# Substitutions in a minibinder against a Bacillus pumilus DUF2262 protein

Target, a DUF2262 domain-containing protein (possibly a single domain of it): MLEEAKKPVFYHNDLLGTFELVKGLDLFETTIQWSNQECLLYFNLEEDEKVNDSLRTARQLMKEQTTWDASIKSFAANQLLELAKDWQEQDDSSETQEELTLDQFMSRISLESLHAYPDGEFEVYCHDGDLFWGHVIIVSGNINGTFQDAHIAG

Starting binder, 91 residues: LHVRFRPRDKKTGRIPFSNEQAEKVRENIEDVLRFLREELGDDPDGREILRKLERFRETGEPVWLTERNHRKAVMLVEIFDRKRRKREERQ

Folding the sequences together gives this model.
């Protein structure tokens, strides 16, 4: 008898495609297109093993992704621009003294993954465009249009 | 596009200081490691992240991850913190 423990688990959604359970993490993962780039979409198994509320969150983000992409980046820039300027000033390898602007901040970052939660909550994980020396920019918010936090991690 | 993790202090091997995530890991390293052992199963990327964080606990020295594994480690720590906060809200 061959091993039985290696069977993959999939979840299928008509709009978002096929998700694979990341074994050991209780996460479903798939690749989506976000602003013409590949982005990972995650959601957790909920306490009752449902995924429907998380998928509703993801669908709302995807439906309006151009607006959300701009809003997420704008919020991150408004929250973190001063920190990025501080890091730029501390960077001994920088040879330029050009002032970092909100537009430059927004243009340098990109979404790499998003995590959808129940009740409209989400987190996005962004490439930092070297603004923070390779740290991850994390933005959390809700599909009702509110944002809770933007910070760096790493 | 595949971007490797490249902190500016890579030569020293230090984890960049002054961010909330790094402080959460440092302050809660035993709970974080317990969480990761319970959640990771056979995921090879997750097992490598676990090994690197165990070395960080043992030596106190920064560890290097690929950019993919760095972001996965950040995600795992955020999941830990979210579960911890939900537990505290129930009390």
């Amino acid at each position: 008898m061959l091993e039985e423990a290696k069977k993959p688990v999939f979840y299928h959604n008509d709009l978002l495609g096929t998700f694979e359970l990341v074994k050991g993490l209780d996460l479903f993962e798939t690749t989506i297109q976000w602003s013409n780039q590949e982005c990972l979409l995650y959601f957790n198994l909920e306490e009752d093993e449902k995924v429907n509320d998380s998928l509703r969150t993801a669908r709302q983000l995807m439906k309006e992704q151009t607006t959300w992409d701009a809003s997420i980046k704008s919020f991150a820039a408004n929250q973190l621009l001063e920190l990025a300027k501080d890091w730029q000033e501390q960077d001994d390898s920088s040879e330029t003294q050009e002032e970092l602007t909100l537009d430059q901040f927004m243009s340098r970052i990109s979404l790499e993954s998003l995590h959808a939660y129940p009740d409209g909550e989400f987190e996005v994980y962004c490439h930092d465009g070297d603004l923070f020396w390779g740290h991850v920019i994390i933005v959390s918010g809700n599909i009702n249009g509110t944002f809770q936090d933007a910070h760096i991690a790493g | 596009l595949h971007v490797r993790f490249r902190p500016r202090d890579k030569k020293t091997g230090r984890i960049p200081f002054s961010n909330e995530q790094a402080e959460k890991v440092r302050e809660n390293i035993e709970d974080v490691l317990r969480f990761l052992r319970e959640e990771l199963g056979d995921d090879p990327d997750g097992r490598e992240i676990l090994r690197k964080l165990e070395r960080f606990r043992e030596t106190g020295e920064p560890v290097w991850l690929t950019e993919r594994n760095h972001r996965k480690a950040v995600m795992l720590v955020e999941i830990f913190d979210r579960k911890r906060r939900k537990r505290e809200e129930r009390q």

The site is a stretch of target sheet and its neighbouring loops. Binder helix 3 lies across it, with Val74, Met75, Glu78 and Ile79 covering target Leu27, Tyr42, Tyr125, Val136, Ile138 and Ala153. Binder Arg8, Arg71 and Arg82 pair with target Asp130, Glu112 and Glu121, respectively.

Nothing here has been assayed: all structures and effects on binding are model predictions. Each candidate is built on, and compared with, the best design so far, called the incumbent.

## D43S/R82D

D43S/R82D presumably makes the binder inferior to the incumbent in predicted binding. Binder loop residue Asp43 only grazes the target, while Arg82 rests on target Tyr117 and pairs with Glu121. An aspartate there could repel that glutamate, but the candidate has no reliable pose to confirm this.

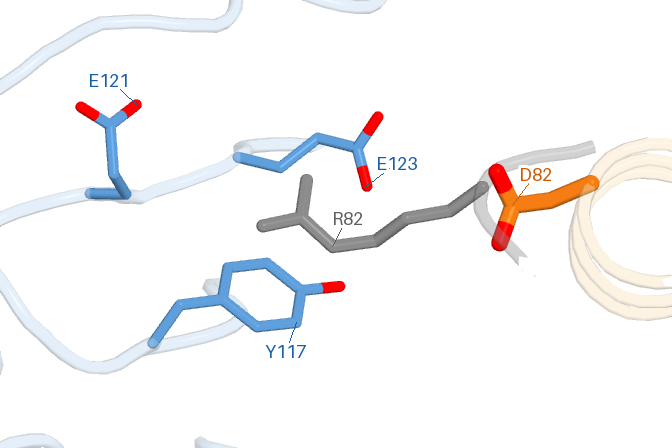
R82D near target Tyr117, Glu121 and Glu123, with the old side chain gray, the new one orange and target residues blue. Dashes in these pictures mark polar contacts in a single prediction; the text follows the consensus of the predictions, so the two can differ.

## R8P/E78Y

In the R8P/E78Y variant, the modelled interaction is weakened. Proline cannot reproduce binder Arg8's salt bridge to target Asp130, and tyrosine replaces a glutamate that hydrogen-bonds to target His151. The complex cannot be placed with confidence, and either substitution could be responsible.

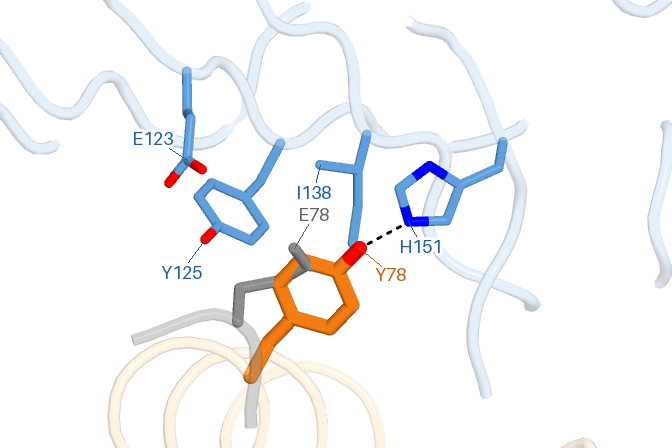
E78Y beside target Glu123, Tyr125, Ile138 and His151.

## H70D/L76K

For H70D/L76K, the interface is predicted to bind worse. In helix 3 of the incumbent, His70 sits against target Gly154 and Leu76 against target Leu25. Charges may suit these packing positions poorly, though no dependable pose emerges.

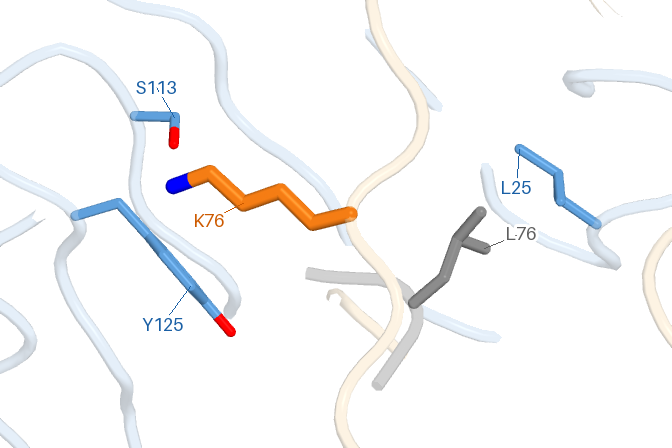
L76K laid onto the earlier design's pose, with target Leu25, Ser113 and Tyr125.

## E78Q/R82G

With E78Q/R82G in place, computed binding falls. Glutamine keeps binder Glu78's size without its charge. Glycine removes the side chain that reaches target Tyr117 and Glu121, and may also loosen helix 3. The pose is too uncertain to show what happens.

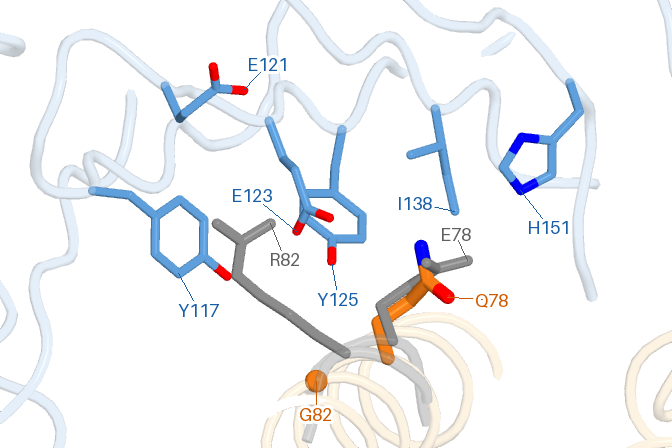
E78Q/R82G with target Tyr117, Glu121, Glu123, Tyr125, Ile138 and His151.

## I15S/E78K

Honestly, I15S/E78K looks like a step backward in the prediction. Binder Ile15, in a loop, has no stable target contact to lose, while E78K reverses a charge beside target Tyr125, Ile138 and His151. Without a trustworthy pose, the cause stays open.

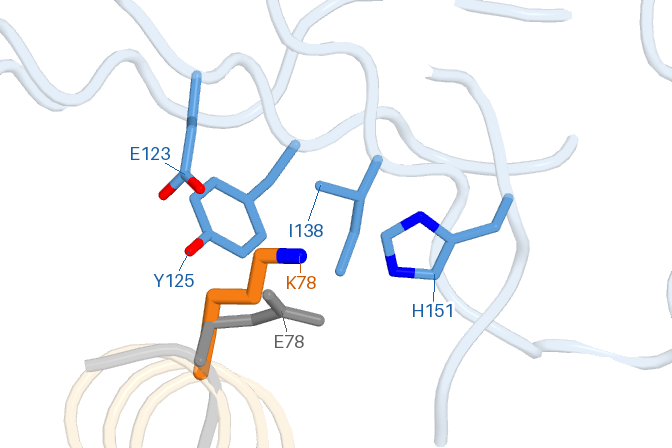
E78K beside target Glu123, Tyr125, Ile138 and His151.

## Q21F/L76V

In predicted binding, Q21F/L76V makes the binder far superior, and it becomes the incumbent. Where Gln21 in helix 1 only brushes target Ala153 and Gly154, Phe21 lies against them, plausibly because a flat ring suits such small residues. Val76 retains little of leucine's contact with target Leu25.

The pose shifts: binder Pro16 meets target Trp87, Gln90 and Trp133, and binder Glu39 loses its backbone hydrogen bond to Leu25. The gain belongs to the pair of substitutions.

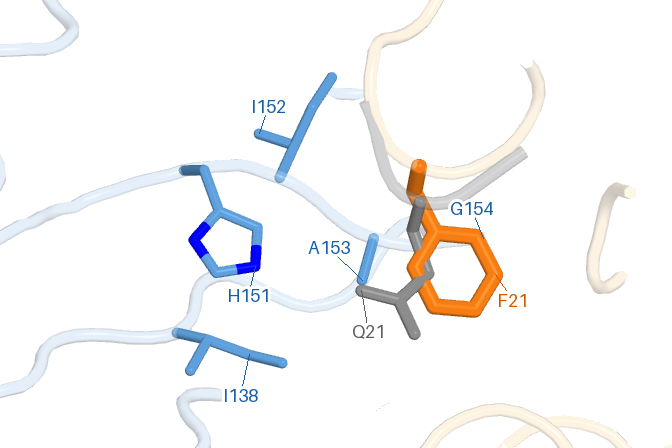
Q21F with target Ile138, His151, Ile152, Ala153 and Gly154.

## R82P

In the R82P variant, the computed interaction is greatly weakened, and no credible pose remains. The incumbent's Arg82 leans on target Tyr117 and now pairs with Glu47. Proline supplies neither reach nor charge, and probably disrupts helix 3 too.

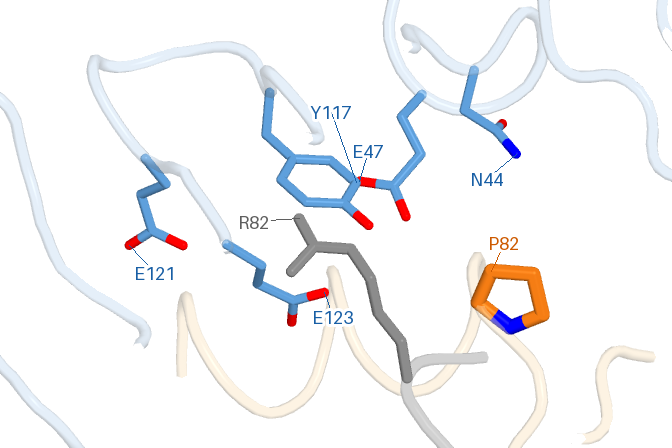
R82P laid onto the earlier design's pose, with target Asn44, Glu47, Tyr117, Glu121 and Glu123.

## F21L/R82L

For F21L/R82L, the interface is expected to bind far worse. The binder adopts a different pose in which neither leucine keeps a steady hold on the target. Phe21's packing against target Ala153 and Gly154 is lost along with Arg82's salt bridge, suggesting that hydrophobicity alone is insufficient at one or both positions.

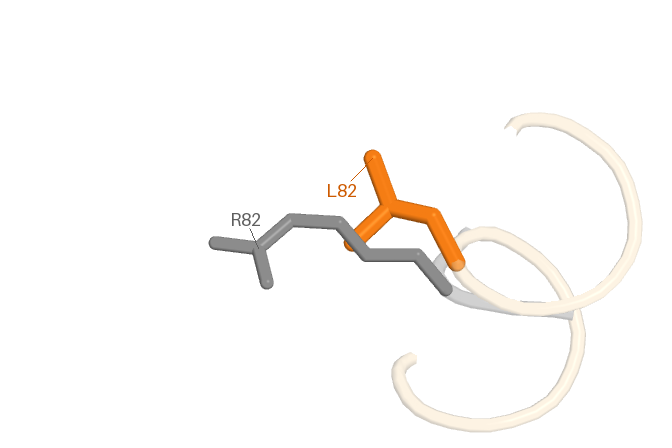
R82L, with the old binder laid onto the new pose and no target residue close enough to draw.

## F21K

With F21K in place, predicted binding falls sharply. Lysine leaves target Ala153 and Gly154 and merely skims His151 and Ile152. Binder salt bridges to target Glu46 and Glu47 give way to others with Glu121 and Glu123, which apparently cannot make up for the ring. This lone substitution shows that position 21 matters.

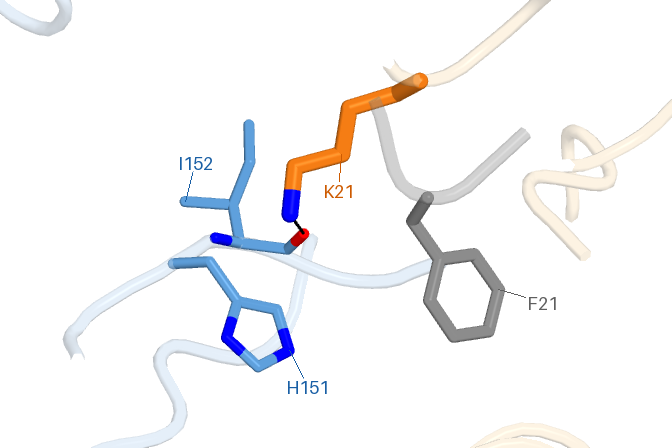
F21K near target His151 and Ile152, with the old binder laid onto the new pose.

## A22I

A22I looks like an improvement in the model and is carried forward. Neither alanine nor isoleucine at this helix 1 position touches the target consistently, so the effect is probably indirect. The pose shifts, bringing binder Phe5 onto target Trp87 and Ile152, and Pro7 onto Trp133. Binder Arg6 gives up its packing on Trp133, and Pro16 leaves Trp87 and Gln90.

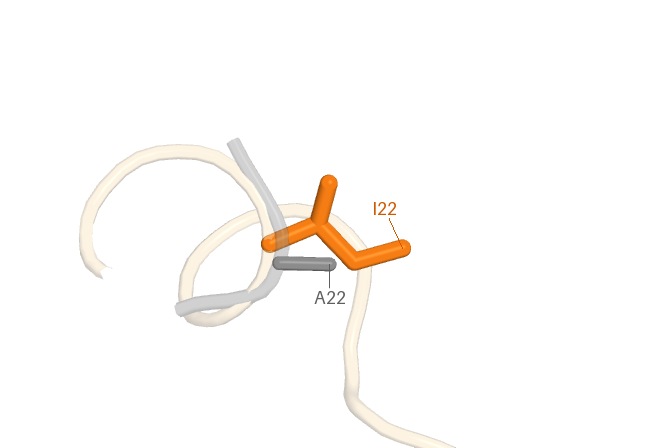
A22I, with the old binder laid onto the new pose and no target residue close enough to draw.

## F5Y/I15V

F5Y/I15V presumably leaves the binder on par with the incumbent in modelled binding, and is not kept. Tyr5 holds target Trp87 but loses phenylalanine's contacts with His135 and Ile152. Val15 covers target Gly134 and His135 as isoleucine does. A new contact between binder Phe17 and target Gly154 may offset the losses.

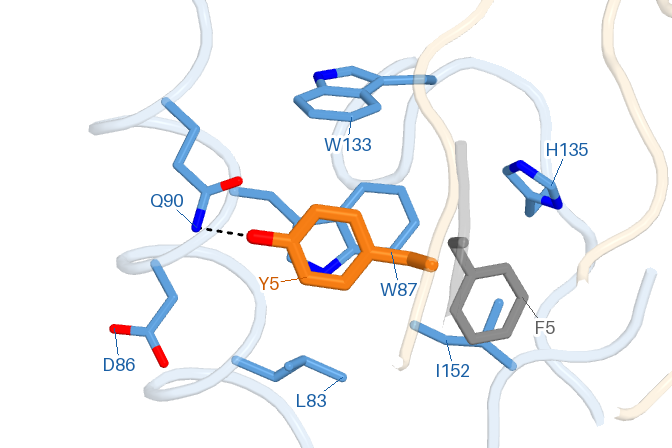
F5Y with target Leu83, Asp86, Trp87, Gln90, Trp133, His135 and Ile152.

## S18A

In the S18A variant, the predicted interaction is preserved, and the incumbent stands. This binder loop residue hydrogen-bonds to target Gly154 backbone to backbone, which alanine also does, so the hydroxyl seems dispensable. Binder His70 loses its own bond to Gly154, while Lys83 gains a salt bridge to target Glu46.

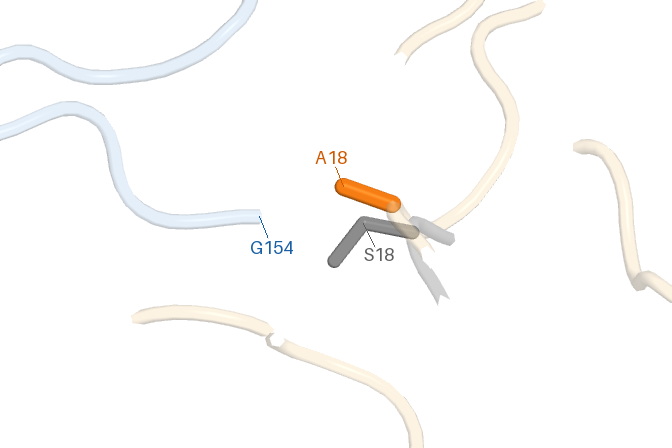
S18A beside target Gly154.

## F21K/F35L

For F21K/F35L, the interface binds far worse in the model. In helix 1 of the incumbent, Phe21 covers target Gly154 and Phe35 covers target Val22, Gly24 and Leu25. Neither replacement keeps a lasting contact. The pose shifts, breaking the bonds from binder Arg8 to target Asp130 and from Ser18 to Gly154. F21K was already costly alone, so F35L's share is unclear.

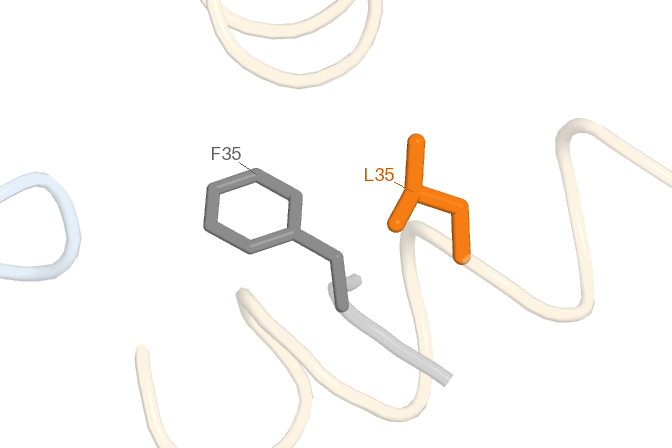
F35L, with the old binder laid onto the new pose and no target residue close enough to draw.

## F35I/E67Q

With F35I/E67Q in place, expected binding stays level, and the incumbent is retained. Binder Ile35 reaches target Gly24 but no longer Val22 or Leu25. In helix 3, Gln67 removes a negative charge close to target Asp128. Reduced repulsion may balance reduced packing, or both effects may be small.

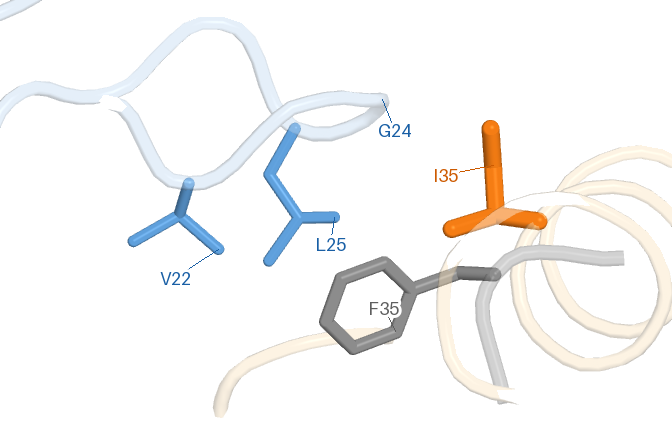
F35I with target Val22, Gly24 and Leu25.

## R6G/E78Y

Honestly, R6G/E78Y looks like a computed improvement, and it becomes the incumbent. Binder Arg6 only grazes target Trp133 and His135, whereas Gly6 makes a backbone hydrogen bond to His135, perhaps helped by glycine's flexibility. Glu78 packs against target Tyr125 and Ile138; Tyr78 instead spans the nonpolar Ile138 and Ala153, while binder Val74 leaves Ala153.

E78Y fared worse alongside R8P in the starting design, so its value may depend on its partner substitution or on the pose. Neither change here is tested alone.

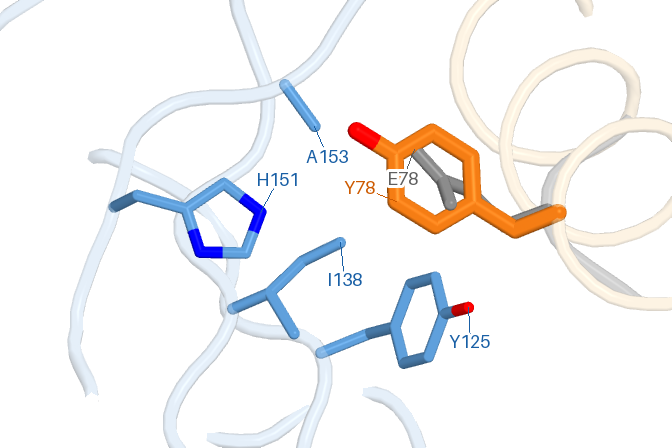
E78Y with target Tyr125, Ile138, His151 and Ala153.

## The final design

The best design carries R6G/Q21F/A22I/L76V/E78Y. It is predicted to bind far better than the start, with a confidently modelled interface.

Final sequence: LHVRFGPRDKKTGRIPFSNEFIEKVRENIEDVLRFLREELGDDPDGREILRKLERFRETGEPVWLTERNHRKAVMVVYIFDRKRRKREERQ

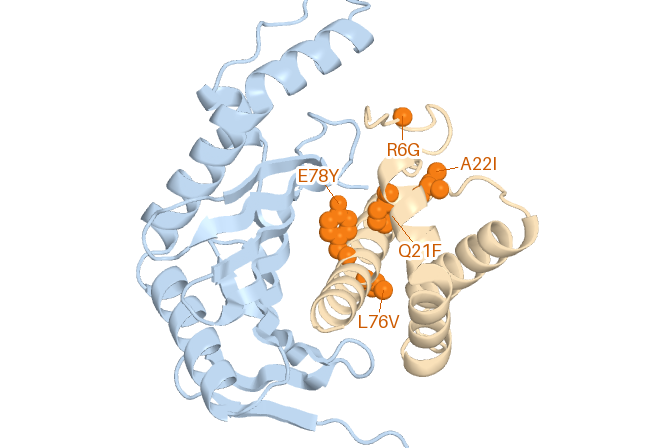
The final complex, with the target pale blue, the binder pale orange and side chains that differ from the start as orange spheres.

## What the target wants

The predictions favor a largely hydrophobic helix 3 across the target's sheet, with binder Val74 on Val136, Met75 on Tyr42 and Tyr125, Tyr78 on Ile138 and Ala153, and Val76, Ile79 and Phe80 on Leu25. Arginines flank this core, pairing binder Arg8 with target Asp130, Arg71 with Glu112, and Arg82 with Glu123. Positions 71, 74, 75, 79 and 80 were never varied, so their roles rest on modelled contacts alone.

In helix 1, the predictions favor phenylalanine at position 21 over target Gly154, and isoleucine over alanine at 22. Binder loops add an aromatic ring at position 5 against target Trp87, plus backbone bonds from Gly6 to target His135 and from position 18 to Gly154. Binder Ala18 is tolerated, as are the pairs Tyr5/Val15 and Ile35/Gln67.

The clearest things to avoid are lysine at binder position 21 and proline at 82. Every candidate replacing Arg82 or Phe21 is predicted to bind worse, although most carry a second substitution.